# Substitutions in a nanobody designed against an ATP-dependent zinc protease

The target is an ATP-dependent zinc protease from Chitinophagales, possibly a single domain of it.

Target sequence: MKKDFRHIIGRTDKVDFPELDLYNIEAKIDSGAYTSSIHCENVMAFYSQNDHYVSFTIYDKEMPITKEGKVFASKQVKNSFGQIEYRYSINTVINLFGENYIIELALTNRSSMKFPVLLGRKLLRDHFIVDVTRQNLSYREKIKKQVNAEKPYKPGTKKDRLQ

Starting nanobody, numbered sequentially: QVQLQESGGGLVQPGGSLRLSCAASGSVLSIWTAGWYRQAPGKQREQVATINVDGRTKYADSVKGRFTISRDNAKNTVYLQMNSLKPEDTAVYYCNALAQVSPNRAEESWGQGTQVTVSS

Co-folded model of the target and the binder:
Amino acid sequence: MKKDFRHIIGRTDKVDFPELDLYNIEAKIDSGAYTSSIHCENVMAFYSQNDHYVSFTIYDKEMPITKEGKVFASKQVKNSFGQIEYRYSINTVINLFGENYIIELALTNRSSMKFPVLLGRKLLRDHFIVDVTRQNLSYREKIKKQVNAEKPYKPGTKKDRLQ
Amino acid sequence: QVQLQESGGGLVQPGGSLRLSCAASGSVLSIWTAGWYRQAPGKQREQVATINVDGRTKYADSVKGRFTISRDNAKNTVYLQMNSLKPEDTAVYYCNALAQVSPNRAEESWGQGTQVTVSS
Repeated sequence: MKKDFRHIIGRTDKVDFPELDLYNIEAKIDSGAYTSSIHCENVMAFYSQNDHYVSFTIYDKEMPITKEGKVFASKQVKNSFGQIEYRYSINTVINLFGENYIIELALTNRSSMKFPVLLGRKLLRDHFIVDVTRQNLSYREKIKKQVNAEKPYKPGTKKDRLQ
Repeated sequence: QVQLQESGGGLVQPGGSLRLSCAASGSVLSIWTAGWYRQAPGKQREQVATINVDGRTKYADSVKGRFTISRDNAKNTVYLQMNSLKPEDTAVYYCNALAQVSPNRAEESWGQGTQVTVSS
């Protein structure tokens, strides 16, 4: 049985979603939420060739970018006016500390744009210990590693993903 | 761990075709984004083609219309069909893939490379 190794993660970070082509996105650790979320607008579900997809618009430095993904989960919710609404999620990949995790992202409209991404307990459990006194620990490690890896590319070398 | 094994390289005349295969083995549940890269002697490695988990593709301008990337998820295999080959396509071709190795983790891996030589 392998020993679990957990990273220390701060209260906030800048994170990468390589499958979405999103890099250095502001994220807040939200241990009060189970499922992670990303701020987006214009969430519209549709079917294409018998698969269930969702279209959504996210903001990268205030630039709207429309993405599509396969629906992972859909859930009925009741808003404060008693109306039924549907909430959708996707699965994608998040890179933290140079490691790739499968993450479920709920597609939500949030009032705060400072941290478009909230990272919940589904991701954090078994992988991270939260240190609320720290921030940007994964980002700082990424920048340090990229400076050290400026040698010419060879087979097996990770791609350079710095902005 | 994940191993990528490339095959299908070789010597071919200009105008010919080759099909490269990249099979993932080891503890692999699924393949996410995968791609083909190439490096000619004395040149930087360049992206040739990629395919995302949803099947969306991207191509370098130099190969559009001639090369086609595809995937077979049941076999955890990625292909590059190369048609209308030119001497300028001569390079070592590398497969890269992001492989899901457990319910919540993925690993990036590279193949060892396969030589493609286009010469009369």

All structures and binding outcomes here are computed, not measured.

## Trial 1

The binder receives D to E at position 54 (CDR2) and N to Q at position 104 (CDR3). D54 grazes target E68, G69 and K70, while N104 forms a backbone hydrogen bond with target I102. The pair improves predicted affinity and becomes the current lead. E54 hydrogen-bonds to the target K70 backbone, and Q104 keeps the I102 bond while packing against target H127. Both side chains are one carbon longer, which probably helps them reach.

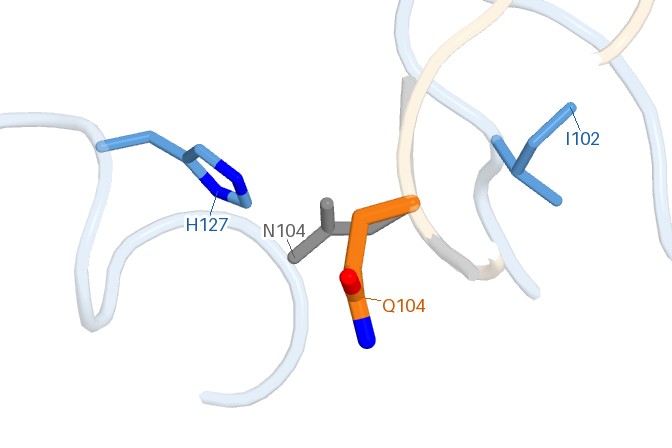
N to Q at position 104 beside target I102 and H127, with the old side chain gray, the new one orange and the target blue. Dashes in these pictures mark polar contacts in a single prediction; the text follows the consensus of the predictions, so the two can differ.

## Trial 2

The substitutions are P to L at position 103 and A to S at position 106, both in CDR3. P103 brushes target I102, and A106 pairs backbone to backbone with target N100. In silico, affinity declines sharply relative to the current lead. The binder shifts, S106 bonds to target I102 and H127 instead, and Q104 loses its backbone bond. Removing the rigid proline may loosen the loop, though the serine could also be responsible.

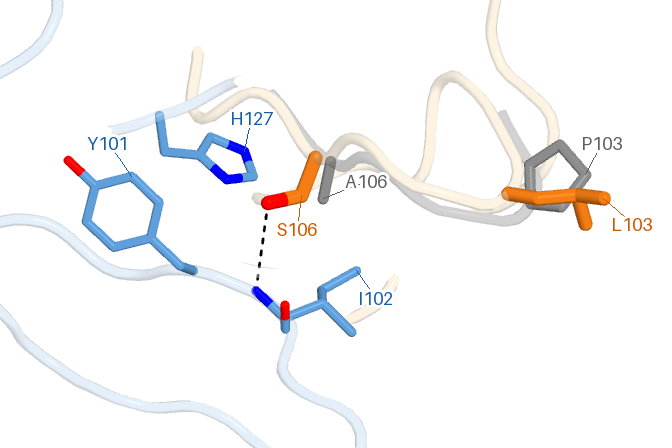
A to S at position 106 and P to L at position 103 near target Y101, I102 and H127, with the old binder laid onto the new pose.

## Trial 3

This trial combines T to E at position 33 (CDR1), V to I at position 53 (CDR2) and L to V at position 98 (CDR3). T33 hydrogen-bonds to target E19, V53 skims it, and L98 rests on target E19, V93 and N100. As a result, much predicted affinity is lost. No reliable complex emerges, but repulsion between binder E33 and target E19 is a plausible cause.

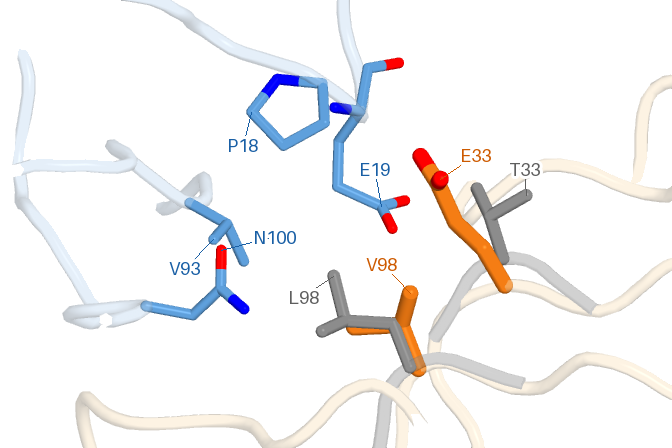
L to V at position 98 and T to E at position 33, laid onto the earlier pose near target E19, V93 and N100.

## Trial 4

Next come V to H at position 53 and Q to T at position 104. V53 lies at the edge of target E19, and Q104 contacts target I102 and H127. The modelled binder ends up binding about as well as before, and the current lead stays. In a shifted pose, T104 hydrogen-bonds to H127, while H53 only grazes target E19 and N91. Binder W32 gains a bond to E19, but T33 and R105 each lose one, so the changes may cancel.

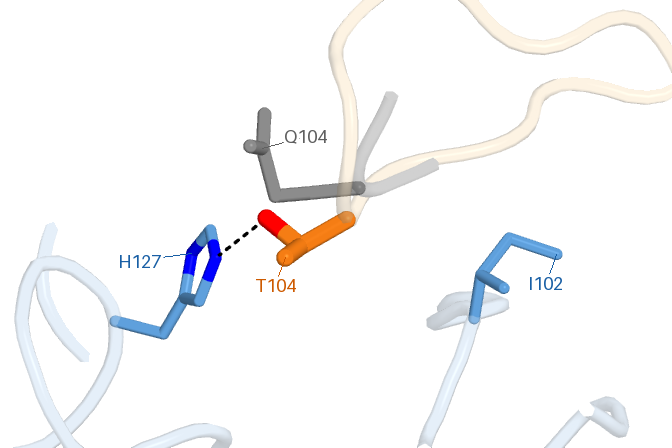
Q to T at position 104 beside target I102 and H127.

## Trial 5

The substitutions are E to D at position 54, K to N at position 58 (CDR2) and R to K at position 105 (CDR3). E54 bonds to target K70, and K58 brushes target D21. R105 forms a salt bridge with target E99, packs on Y101 and bonds to the N100 backbone. The combination weakens predicted affinity and is dropped. D54 keeps its bond and K105 the salt bridge, but N58 has no stable partner. Lost contacts from binder W32 and T33 to target E19 may contribute.

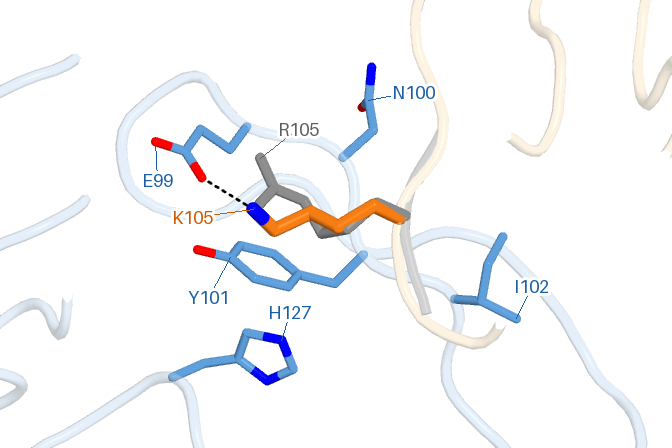
R to K at position 105 among target E99, N100, Y101 and H127.

## Trial 6

CDR3 receives L to I at position 98, R to T at position 105 and A to V at position 106. L98 packs on target E19, V93 and N100, R105 pairs with E99, and A106 bonds to the N100 backbone. Computed affinity falls far below that of the current lead. No dependable pose is found. Threonine cannot form the salt bridge, and three β-branched side chains may crowd the loop.

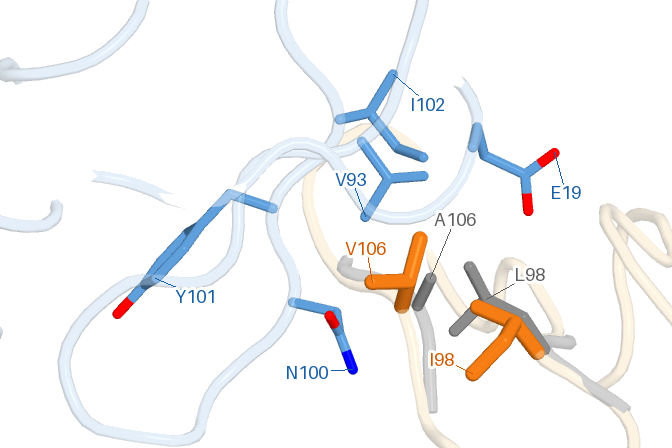
L to I at position 98 and A to V at position 106, laid onto the earlier pose near target V93, N100 and I102.

## Trial 7

This trial makes T to S at position 33, V to H at position 53 and R to K at position 105. T33 bonds to target E19, V53 skims it, and R105 contacts target E99, N100 and Y101. Predicted affinity is gained, making this the current lead. The pose shifts, and binder W32 bonds to E19 as S33 lets go. H53 bonds to the target N91 backbone, K105 keeps the salt bridge, and E54 packs on target G69 and K70. H53 and K105 each appeared earlier without a gain, suggesting that S33 or the combination matters.

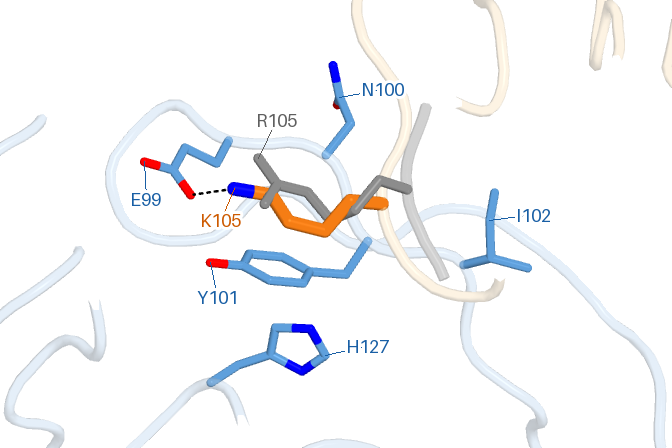
R to K at position 105 beside target E99, Y101 and H127.

## Trial 8

The binder receives S to F at position 33, P to L at position 103 and Q to L at position 104. S33 and P103 lightly touch target E19 and I102, respectively. Q104 contacts target I102 and H127 and now also bonds to the K122 backbone. The variant is expected to bind much worse. F33 adds no real packing, L103 has no stable contact, and L104 cannot make the K122 bond. As in trial 2, losing the proline may be costly.

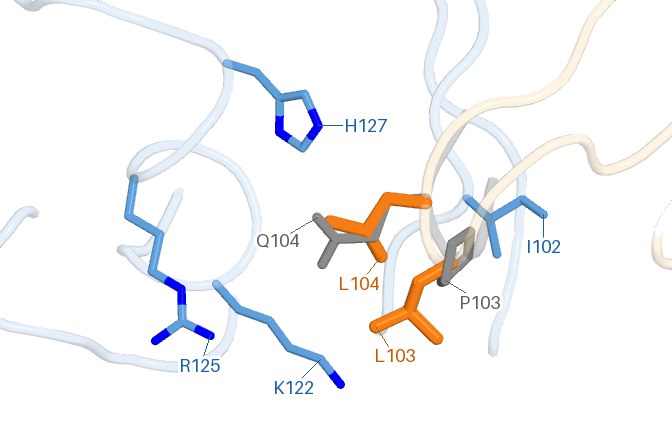
Q to L at position 104 and P to L at position 103 near target I102, K122 and H127.

## Trial 9

The substitutions are H to N at position 53 and Q to Y at position 104. H53 bonds to the target N91 backbone, and Q104 to those of I102 and K122. The pair lowers predicted affinity. In a shifted pose, Y104 keeps its I102 and H127 contacts, but the N91 and K122 bonds disappear, which likely explains the decline.

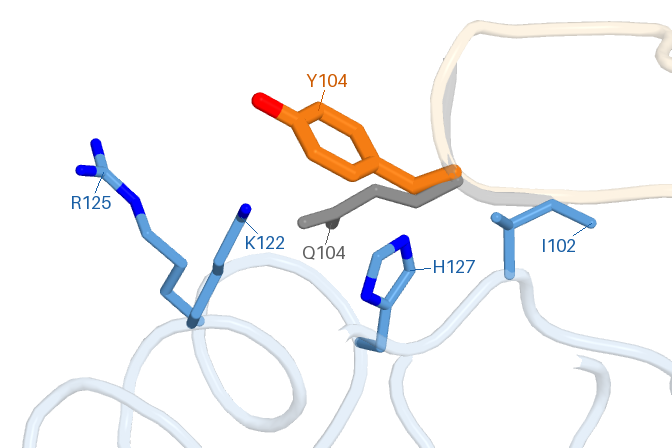
Q to Y at position 104 near target I102, K122 and H127.

## Trial 10

H to N at position 53 and Q to Y at position 104 return, joined by E to D at position 54. H53 and Q104 hold the bonds just described, while E54 packs on target G69 and K70 and bonds to the latter. In silico, affinity is on par with the current lead, which is retained. The N91 and K122 bonds are again absent, and D54 packs on target Y53 and K70. Since only D54 differs from trial 9, it appears to compensate in this setting.

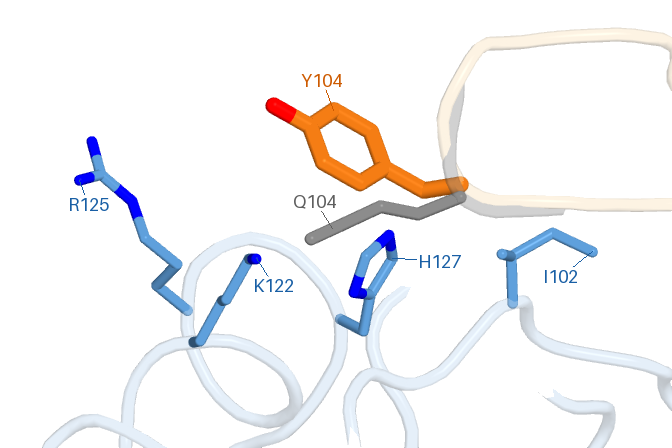
Q to Y at position 104 beside target I102, K122, R125 and H127.

## Trial 11

This trial combines S to T at position 33, H to V at position 53 and R to D at position 56 (CDR2). S33 brushes target E19, H53 bonds to target N91, and R56 packs on target Y53 and forms a salt bridge with E68. A large amount of predicted affinity is lost. The pose shifts, T33 and V53 bond to E19 in place of W32, and D56 finds no stable partner. The first two substitutions restore starting residues, so the charge reversal near E68 is the likeliest cause.

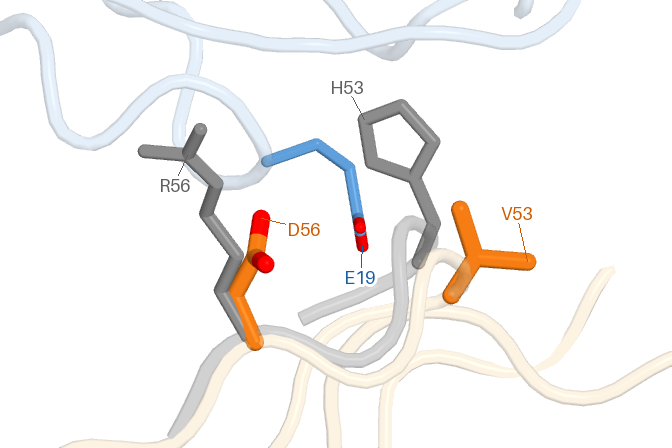
R to D at position 56 and H to V at position 53 with target E19, the old binder laid onto the new pose.

## Trial 12

The substitutions are W to L at position 32 (CDR1), R to N at position 56 and Q to N at position 100 (CDR3). W32 bonds to target E19 and covers N91, T92, V93 and I102. R56 pairs with target E68, and binder Q100 rests on I102. The binder is predicted to bind far worse. No credible pose results, perhaps because the broad indole ring and the salt bridge are removed together.

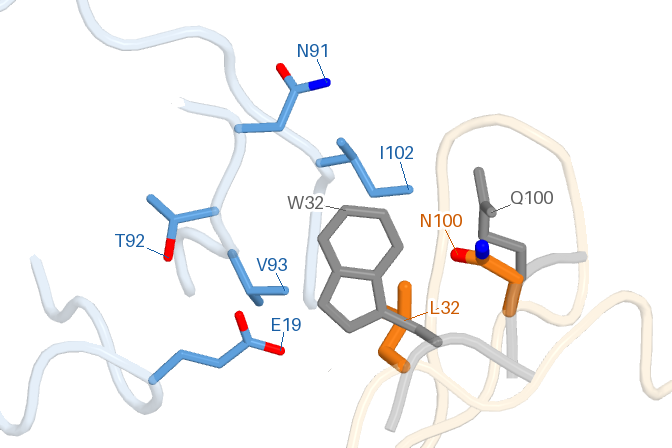
W to L at position 32 and Q to N at position 100 near target E19, N91, V93 and I102.

## Trial 13

The binder receives T to S at position 50 (CDR2), A to V at position 99 (CDR3) and A to L at position 106. T50 and A99 have no stable target contact, and A106 bonds to the target N100 backbone. The set improves predicted affinity and becomes the current lead. L106 keeps that bond and packs on target V93, N100 and I102, although binder W32 and L98 lose some packing. Covering this largely hydrophobic patch is the probable benefit, but S50 and V99, still without stable contacts, could help indirectly.

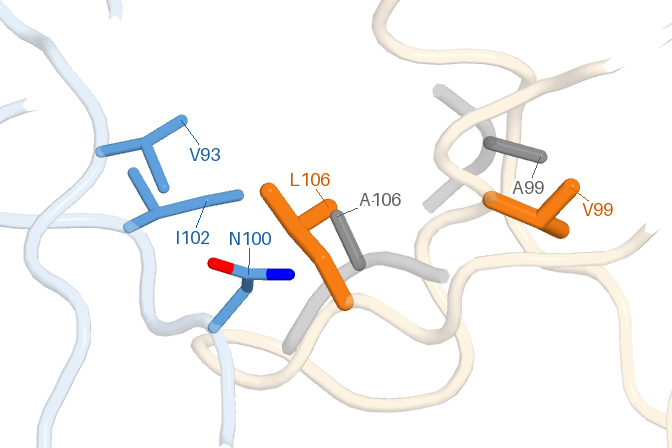
A to L at position 106 and A to V at position 99 near target V93, N100 and I102.

## Trial 14

Here the substitutions are S to V at position 50 and L to H at position 98. S50 has no stable target contact, and L98 now only skims target V93 and N100. Computed affinity declines relative to the current lead. V50 gains no partner and H98 merely grazes N100, so the contacts offer little explanation.

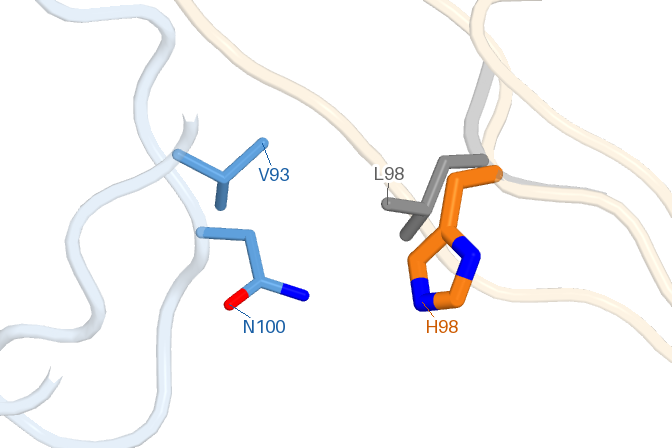
L to H at position 98 near target V93 and N100.

## Trial 15

This trial makes K to N at position 58, Q to Y at position 104 and K to R at position 105. K58 has no lasting contact, Q104 engages target I102, K122 and H127, and K105 engages E99 and Y101. As a result, predicted affinity is lost. The pose shifts and R105 keeps the salt bridge, but Y104 again lacks the K122 bond, which may contribute.

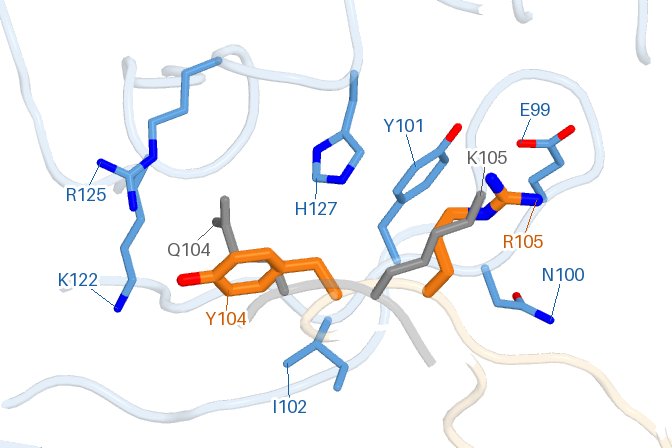
Q to Y at position 104 and K to R at position 105 near target E99, Y101, K122 and H127.

## The resulting design and what the target favors

The best design is that of trial 13, which also carries the substitutions of trials 1 and 7. Its interface is modelled with confidence, and its predicted affinity is far above that of the starting nanobody.

Final sequence: QVQLQESGGGLVQPGGSLRLSCAASGSVLSIWSAGWYRQAPGKQREQVASINHEGRTKYADSVKGRFTISRDNAKNTVYLQMNSLKPEDTAVYYCNALVQVSPQKLEESWGQGTQVTVSS

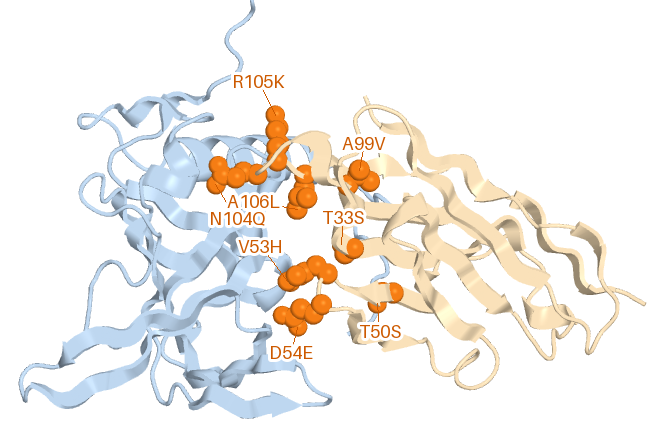
The final complex, with the target pale blue, the binder pale orange and side chains that differ from the start as orange spheres.

The predictions favor a CDR3 that pairs with the target strand, through the backbones of binder positions 104 and 106 to target I102 and N100. They favor hydrophobic cover of target V93 and I102 by W32 and L106, supported by Q100 on I102. Positive side chains at binder positions 56 and 105 suit target E68 and E99, with either lysine or arginine forming the latter salt bridge.

Around this core, the models favor polar side chains that reach target backbone: H53 to N91, E54 to K70 and Q104 to K122. Aspartate can also serve at position 54. A small serine or threonine suits position 33, leaving W32 and H53 to bond with target E19 in the final design.

The predictions argue against acidic residues facing target E19 or E68, bulk at position 33, leucine or tyrosine at position 104, and replacing W32, L98 or P103. These substitutions were all tested alongside others, so their individual effects remain inferences.